# Shaping an antibody against phosphoribosyl-ATP pyrophosphohydrolase

The target is a bacterial phosphoribosyl-ATP pyrophosphohydrolase: MKISISSEEFVNEFSELKRQLVEGYFSKDSEISRLNTLEDAGIDAKQLDVIKGVVDESLTDALYTILLGLEGSAAIGKHQICYKLQDELGTELTGEFEELAFEALQEKHT

The starting antibody Fv, numbered sequentially along each chain, is the first template: VH: QVQLQESGPGLVKPSETLSLTCTVSGFPNKGRLYHWVRQAPGKGLEWLGVIFFIGITIYNTPFTSRLTISVDTSKNQFSLKLSSVTAADTAVYYCARTRAGVLEHWGQGTLVTVSS VL: EIVLTQSPDFQSVTPKEKVTITCRASQSVGNNLHWYQQKPDQSPKLLIKHASKLESGIPSRFSGSGSGTDFTLTINSLEAEDAATYYCQQRYGNLRTFGQGTKLEIK

Every structure and outcome here is a computational prediction, untested by experiment.

## The first heavy-chain loop

Q: Heavy-chain Leu33, in CDR-H1, rests against the target's Leu68 and Glu98. What happens on changing Leu33 to Tyr?

A: Predicted binding is far weaker, and the template stays. The mutant has no reliable placement on the target, but the large ring plausibly crowds a space that suits leucine.

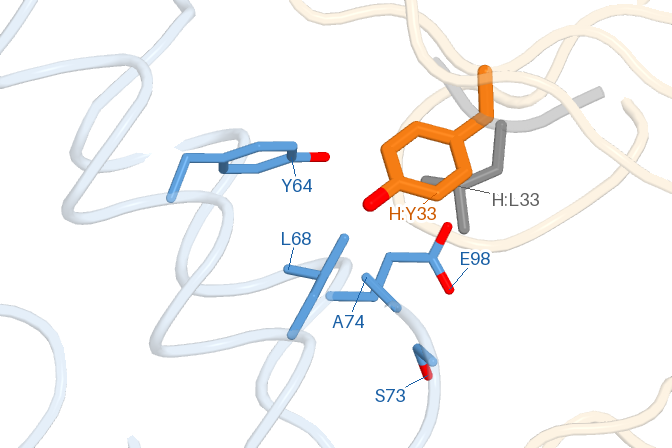
Heavy-chain Leu33 to Tyr near target Leu68 and Glu98, with the old side chain gray, the new one orange and target residues blue. Throughout, dashed lines are the polar contacts of just the one model drawn; the text follows the consensus of the predictions, so the two can differ.

Q: How about heavy-chain Leu33 to Met, against the same two target residues?

A: This mutant scores below the template, and its position is uncertain. Methionine is hydrophobic too, so leucine's compact, branched shape may be what matters.

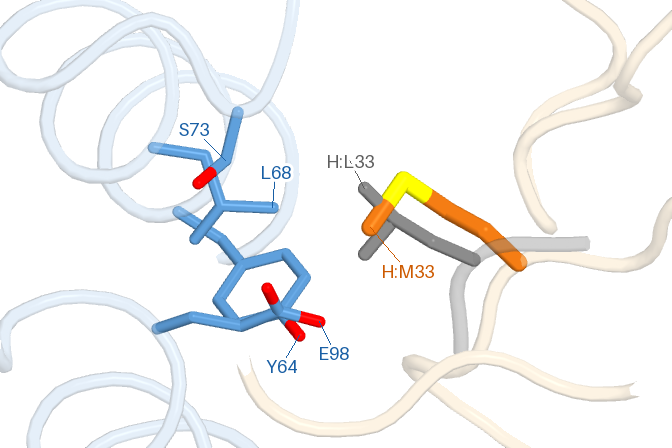
Heavy-chain Leu33 to Met near target Leu68 and Glu98.

Q: Heavy-chain Gly31 hydrogen-bonds through its backbone to target Tyr64. What does Gly31 to Asp do?

A: It underperforms badly in silico, with no convincing bound arrangement. Glycine allows tight approaches and unusual backbone angles, either of which this bond might need.

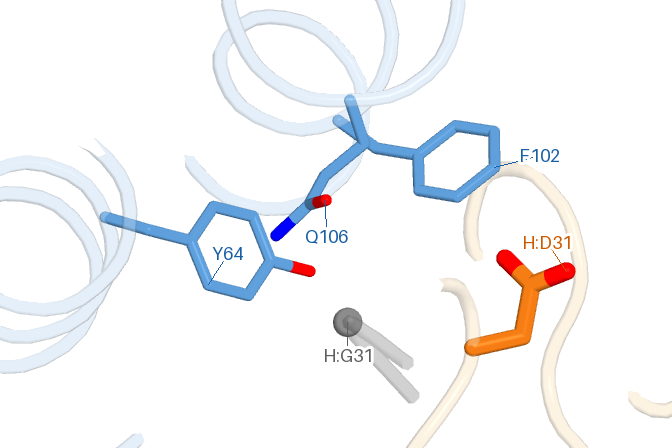
Heavy-chain Gly31 to Asp near target Tyr64, Phe102 and Gln106.

Q: And heavy-chain Gly31 to Phe, which offers target Tyr64 an aromatic neighbor?

A: The mutant is expected to be a much weaker binder and cannot be placed reliably. Two very different side chains fare alike, suggesting that this position favors having none.

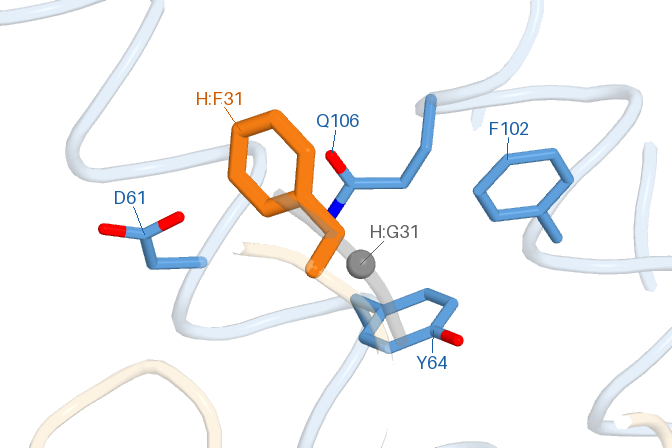
Heavy-chain Gly31 to Phe near target Asp61, Tyr64 and Phe102.

## The third loops and their neighbors

Q: Heavy-chain Thr98, in CDR-H3, grazes target Glu98. What follows from Thr98 to Asp?

A: It scores far below the template. The new contacts are unclear, but repulsion between neighboring carboxylates is a reasonable guess.

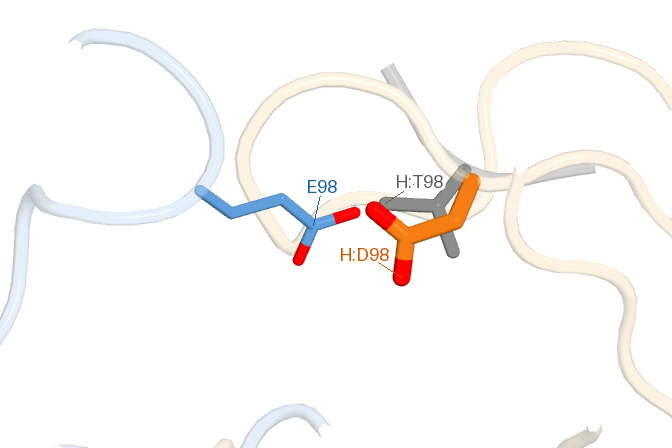
Heavy-chain Thr98 to Asp, overlaid on the template's pose, beside target Glu98.

Q: Light-chain Gly93, in CDR-L3, makes only slight contact with target Cys82. How does Gly93 to Asn fare?

A: Predicted binding is much weaker, with no dependable structure to inspect. So faint a contact hardly explains this; the loop may need glycine to hold its shape.

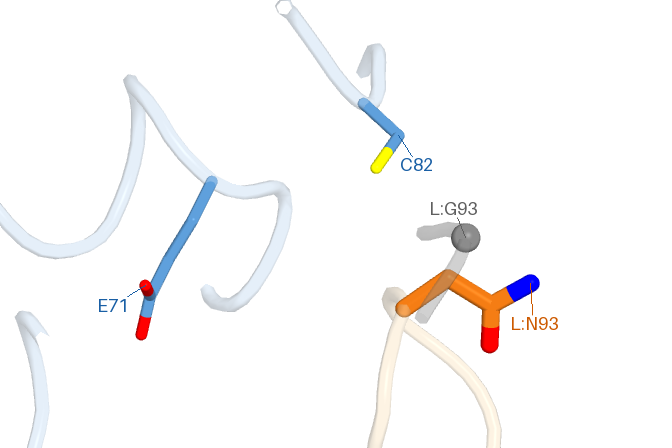
Light-chain Gly93 to Asn near target Glu71 and Cys82.

Q: What if heavy-chain Gly31 to Phe, Phe52 to Asn and Ile56 to Thr join light-chain Arg91 to Lys? In the template, the first two meet target Tyr64, Ile56 meets target Ala75, and Arg91 forms a salt bridge with target Glu71 and a hydrogen bond to target Ser73.

A: The combination underperforms heavily in silico and has no trustworthy placement. Gly31 to Phe is already costly alone, so the other changes cannot be judged.

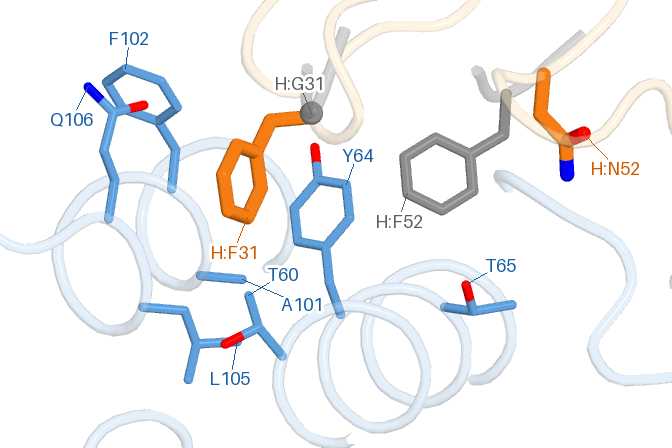
Heavy-chain Gly31 to Phe and Phe52 to Asn near target Tyr64, Thr65 and Phe102.

Q: What about heavy-chain Phe52 to Tyr, beside target Tyr64, with light-chain Tyr92 to His, Gly93 to Val and Asn94 to Ile? Tyr92 hydrogen-bonds to target Glu92 and Gly93 skims target Cys82. Asn94 touches the target's Gly72 and Cys82 and bonds to its Gln80 backbone.

A: The mutant scores far below the template, and its contacts are uncertain. Losing light-chain Gly93 is one suspect, though the four effects cannot be separated.

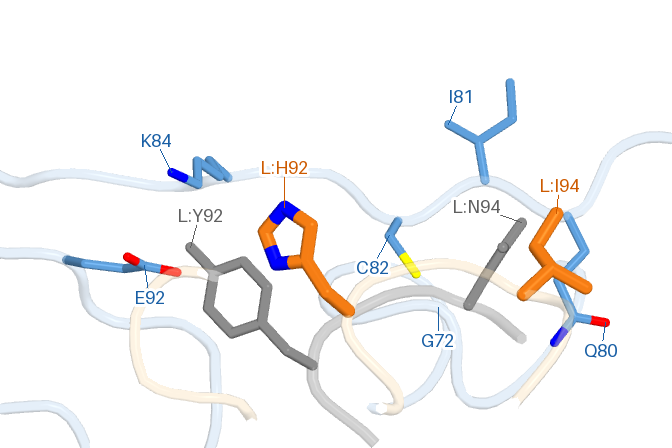
Light-chain Asn94 to Ile and Tyr92 to His near target Gly72, Gln80, Cys82 and Glu92.

Q: Light-chain Arg96 lies against target Ser73 and hydrogen-bonds to its backbone. What comes of Arg96 to Asn?

A: Predicted binding is weaker, so the starting design remains the template. No clear arrangement emerges, but asparagine is probably too short to supply the same bond.

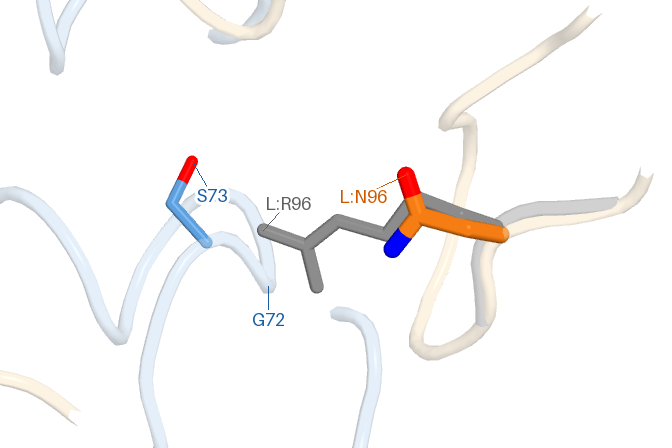
Light-chain Arg96 to Asn, overlaid on the template's pose, near target Gly72 and Ser73.

## Around the rim

Q: Heavy-chain Asn29, in CDR-H1, has no consistent contact with the target. Does Asn29 to Asp make a difference?

A: It outperforms the template in silico and takes its place. Asp29 has no regular partner either, so contacts do not explain the gain.

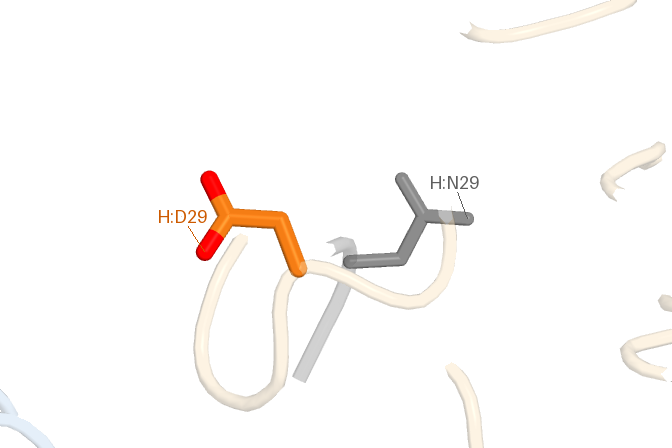
Heavy-chain Asn29 to Asp, with no target residue close enough to draw.

Q: How do heavy-chain Ile56 to Ser and Ala100 to Gly fare alongside light-chain Asn32 to Tyr and Asn94 to Ala? Ile56 rests on target Ala75, Ala100 on target Glu99, and Asn32 brushes target Gly95. Asn94 meets target Gly72, Gln80 and Cys82.

A: Predicted binding is stronger, and all four changes enter the template. Ser56 hydrogen-bonds to the target's Ala75 backbone, and Tyr32 covers target Gly95 and Glu96. Gly100 only grazes target Glu99, while Ala94 keeps just target Gly72.

Elsewhere, heavy-chain Asp29, Phe52 and Phe53 gain packing against target Phe102, Thr65 and Asp61, respectively, while light-chain Arg91 loses packing against target Ser73. Three smaller side chains may let the antibody settle closer, but no single change can take the credit.

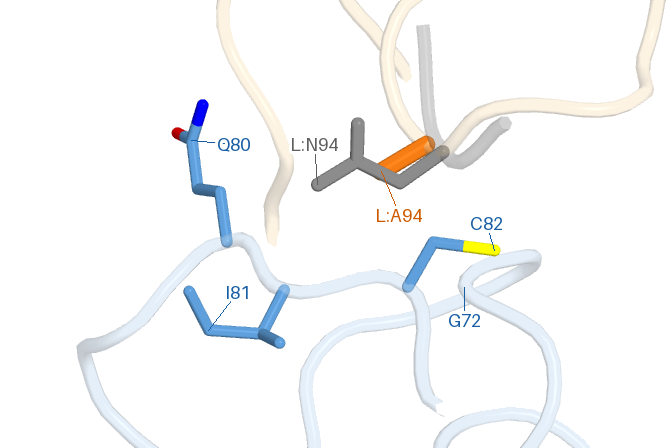
Light-chain Asn94 to Ala near target Gly72, Gln80 and Cys82.

Q: What about heavy-chain Arg32 to Tyr, Phe53 to Thr and Thr57 to Ser, plus light-chain Tyr32 to Phe? Arg32 leans on target Phe102, Phe53 on target Asp61, and Thr57 skims target Ala75 and Gln80. The light-chain tyrosine covers target Gly95 and Glu96.

A: This mutant scores below the template. Both new rings keep their predecessors' partners, and the light-chain one adds target Glu99. Thr53 loses contact, and Ser57 skims only target Ala75. Heavy-chain Arg99 replaces Asp29 against target Phe102 and forms a salt bridge with target Glu107. The lost packing may outweigh these additions.

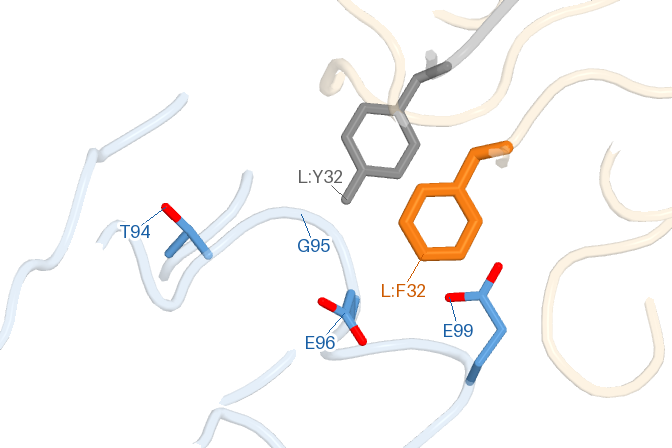
Light-chain Tyr32 to Phe near target Gly95, Glu96 and Glu99.

## Along the target's helices

Q: Heavy-chain Ile54, in CDR-H2, sits against target Asp61 and Thr65, a helical turn apart. What does Ile54 to Ser do?

A: Predicted binding is far weaker. Serine holds neither contact, and although heavy-chain Phe53 gains target Tyr64, losses spread. Hydrogen bonds disappear between heavy-chain Tyr59 and target Gln80 and between light-chain Arg91 and target Gly95, and light-chain Ala94 leaves target Gly72. Isoleucine's nonpolar bulk probably helps seat the whole antibody.

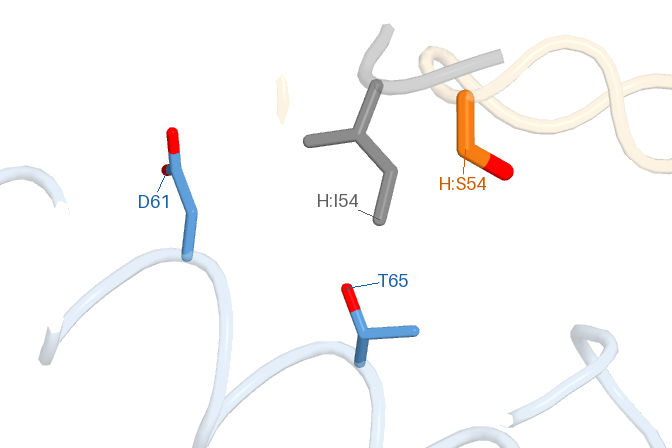
Heavy-chain Ile54 to Ser near target Asp61 and Thr65.

Q: Suppose heavy-chain Ile54 to Thr, at that same spot, accompanies heavy-chain Ile58 to Phe and Gly101 to Ile and light-chain Tyr92 to Phe? Ile58 lies against target Ala74, Ala75 and Gln80. Gly101 grazes target Glu98, and Tyr92 lightly touches target Glu71, Cys82, Lys84 and Glu92.

A: The mutant underperforms in silico. Thr54 only brushes target Thr65, Phe58 only target Gln80, and Phe92 has no lasting contact. Ile101 meets target Glu98, and heavy-chain Phe52 reaches target Ala74. Light-chain Tyr32 gains a hydrogen bond to target Glu96, and light-chain Arg96 a salt bridge to target Glu98.

However, heavy-chain Leu33 and Tyr59 and light-chain Ala94 lose their links to target Ser73, Gln80 and Gly72, respectively. Looser CDR-H2 packing may contribute, though no change is isolated.

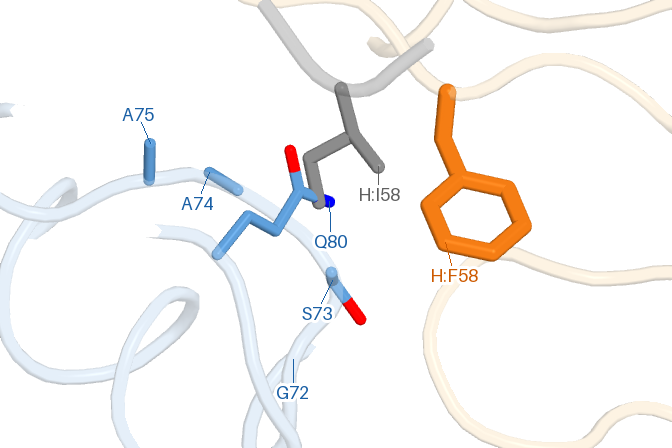
Heavy-chain Ile58 to Phe near target Ala74, Ala75 and Gln80.

Q: Heavy-chain Arg32 lies against target Phe102. How does Arg32 to Leu compare?

A: It is expected to be a weaker binder. Leucine still meets Phe102, joined by heavy-chain Arg99, but heavy-chain Tyr59 loses its backbone bond to target Gln80. Local packing does not explain the drop; arginine's charge or reach may suit this acidic helix.

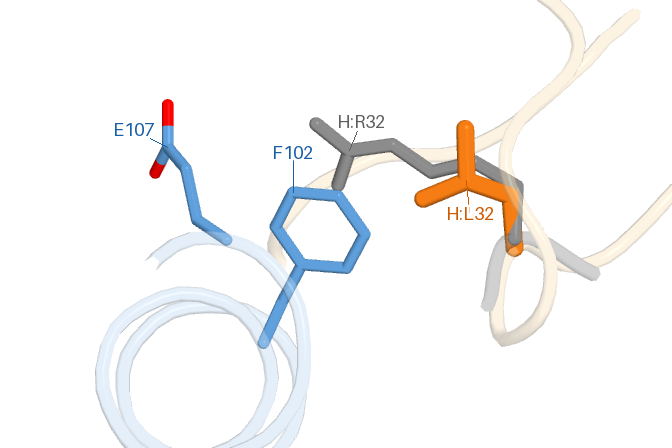
Heavy-chain Arg32 to Leu near target Phe102 and Glu107.

Q: What results from heavy-chain Arg32 to Ser, Leu33 to Asp and Gly101 to Leu with light-chain Gly93 to Ala? Arg32 meets target Phe102, and Leu33 target Leu68, Ser73 and Glu98. The glycines graze target Glu98 and Cys82, respectively.

A: The set scores far below the template and cannot be positioned with confidence. An aspartate beside target Leu68 and Glu98 looks unfavorable, but any of the four changes could contribute.

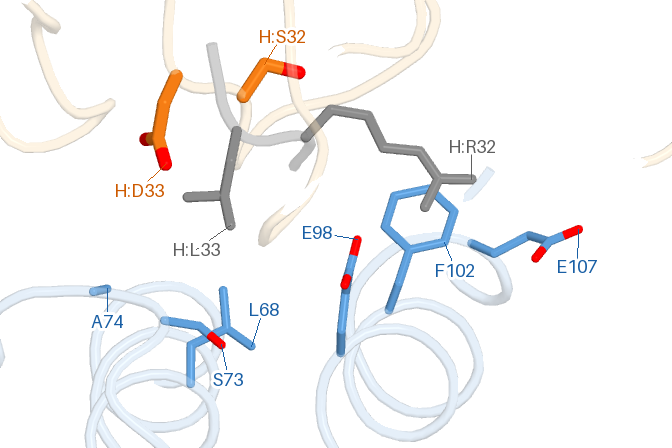
Heavy-chain Leu33 to Asp and Arg32 to Ser near target Leu68, Glu98 and Phe102.

## Where target helix meets loop

Q: Light-chain Arg91 pairs with target Glu71 and hydrogen-bonds to the target's Ser73 and Gly95 backbone. What is the effect of Arg91 to Ser?

A: Predicted binding is much weaker. Serine keeps none of these links, and the antibody shifts. Target Ala74 trades heavy-chain Ile58 for Phe52, heavy-chain Tyr59 loses its bond to target Gln80, and light-chain Ala94 leaves target Gly72. The long, positive side chain appears to act as an anchor.

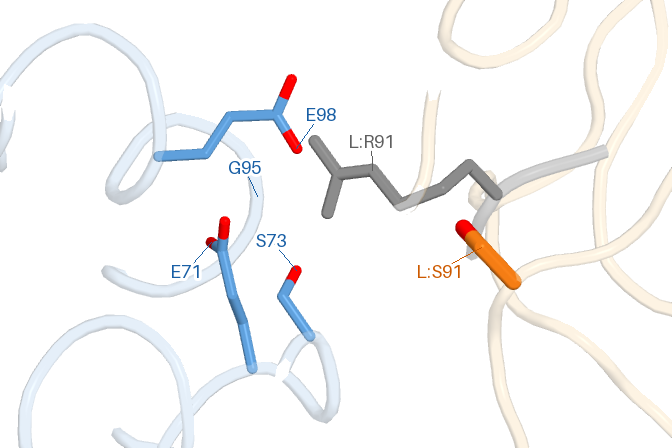
Light-chain Arg91 to Ser near target Glu71, Ser73 and Gly95.

Q: Heavy-chain Phe52 presses against target Tyr64 and Thr65. What does Phe52 to Ile bring?

A: The mutant scores above the template and replaces it. Ile52 contacts target Thr65, Leu68 and Ala74, while heavy-chain Leu33 gives up Leu68. Heavy-chain Arg99 gains a salt bridge with target Glu99, and the heavy-chain Gly101 backbone bonds to target Glu98. A compact, branched side chain may fit between helix and loop better than a flat ring.

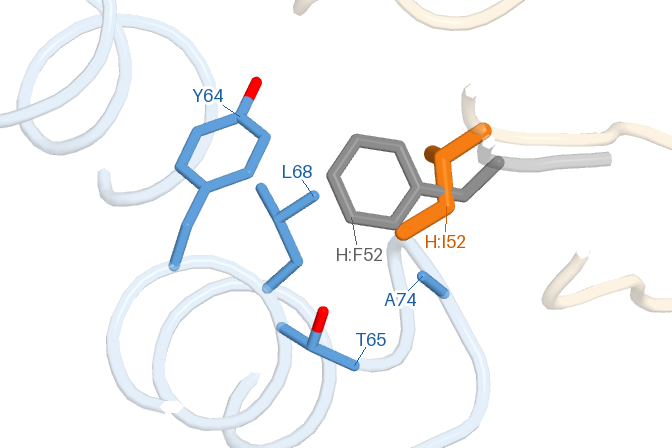
Heavy-chain Phe52 to Ile near target Tyr64, Thr65, Leu68 and Ala74.

## The whole interface

The best design carries heavy-chain Asn29 to Asp, Phe52 to Ile, Ile56 to Ser and Ala100 to Gly, with light-chain Asn32 to Tyr and Asn94 to Ala. Its predicted binding is far stronger than the starting design's, with moderate confidence in the modelled interface.

Its sequence is: VH: QVQLQESGPGLVKPSETLSLTCTVSGFPDKGRLYHWVRQAPGKGLEWLGVIIFIGSTIYNTPFTSRLTISVDTSKNQFSLKLSSVTAADTAVYYCARTRGGVLEHWGQGTLVTVSS VL: EIVLTQSPDFQSVTPKEKVTITCRASQSVGNYLHWYQQKPDQSPKLLIKHASKLESGIPSRFSGSGSGTDFTLTINSLEAEDAATYYCQQRYGALRTFGQGTKLEIK

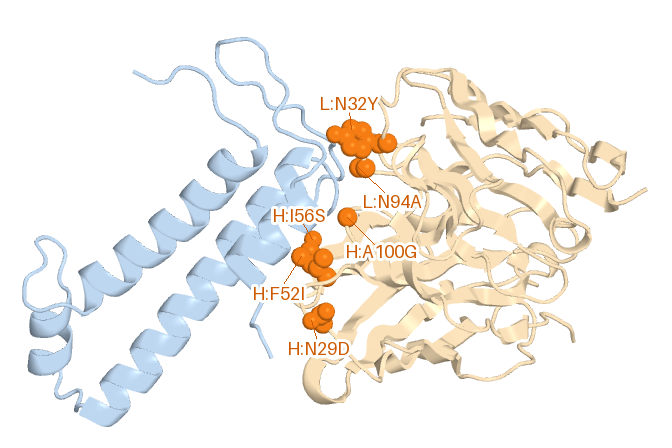
The final complex, with the target pale blue, the binder pale orange and side chains that differ from the start as orange spheres.

What does this target want? The predictions favor branched hydrophobic side chains in the heavy chain: Ile52 and Ile54 on the target helix around Thr65, and Leu33 against target Ser73 and Glu98. Heavy-chain Phe53 and Ile58 extend that surface, though neither is tested alone.

They also favor arginines: light-chain Arg91 at target Glu71, light-chain Arg96 at the target's Ser73 backbone, and heavy-chain Arg32, which ends up on target Phe102 with a salt bridge to target Glu99. Aspartate is preferred to asparagine at heavy-chain 29. Small residues at heavy-chain 56 and 100 and light-chain 94, with tyrosine at light-chain 32, are supported only as a group.

The predictions argue against replacing heavy-chain Gly31 or light-chain Gly93, putting an acid beside target Glu98, adding a bulky ring at heavy-chain 33, or trimming heavy-chain Ile54 or light-chain Arg91 to serine.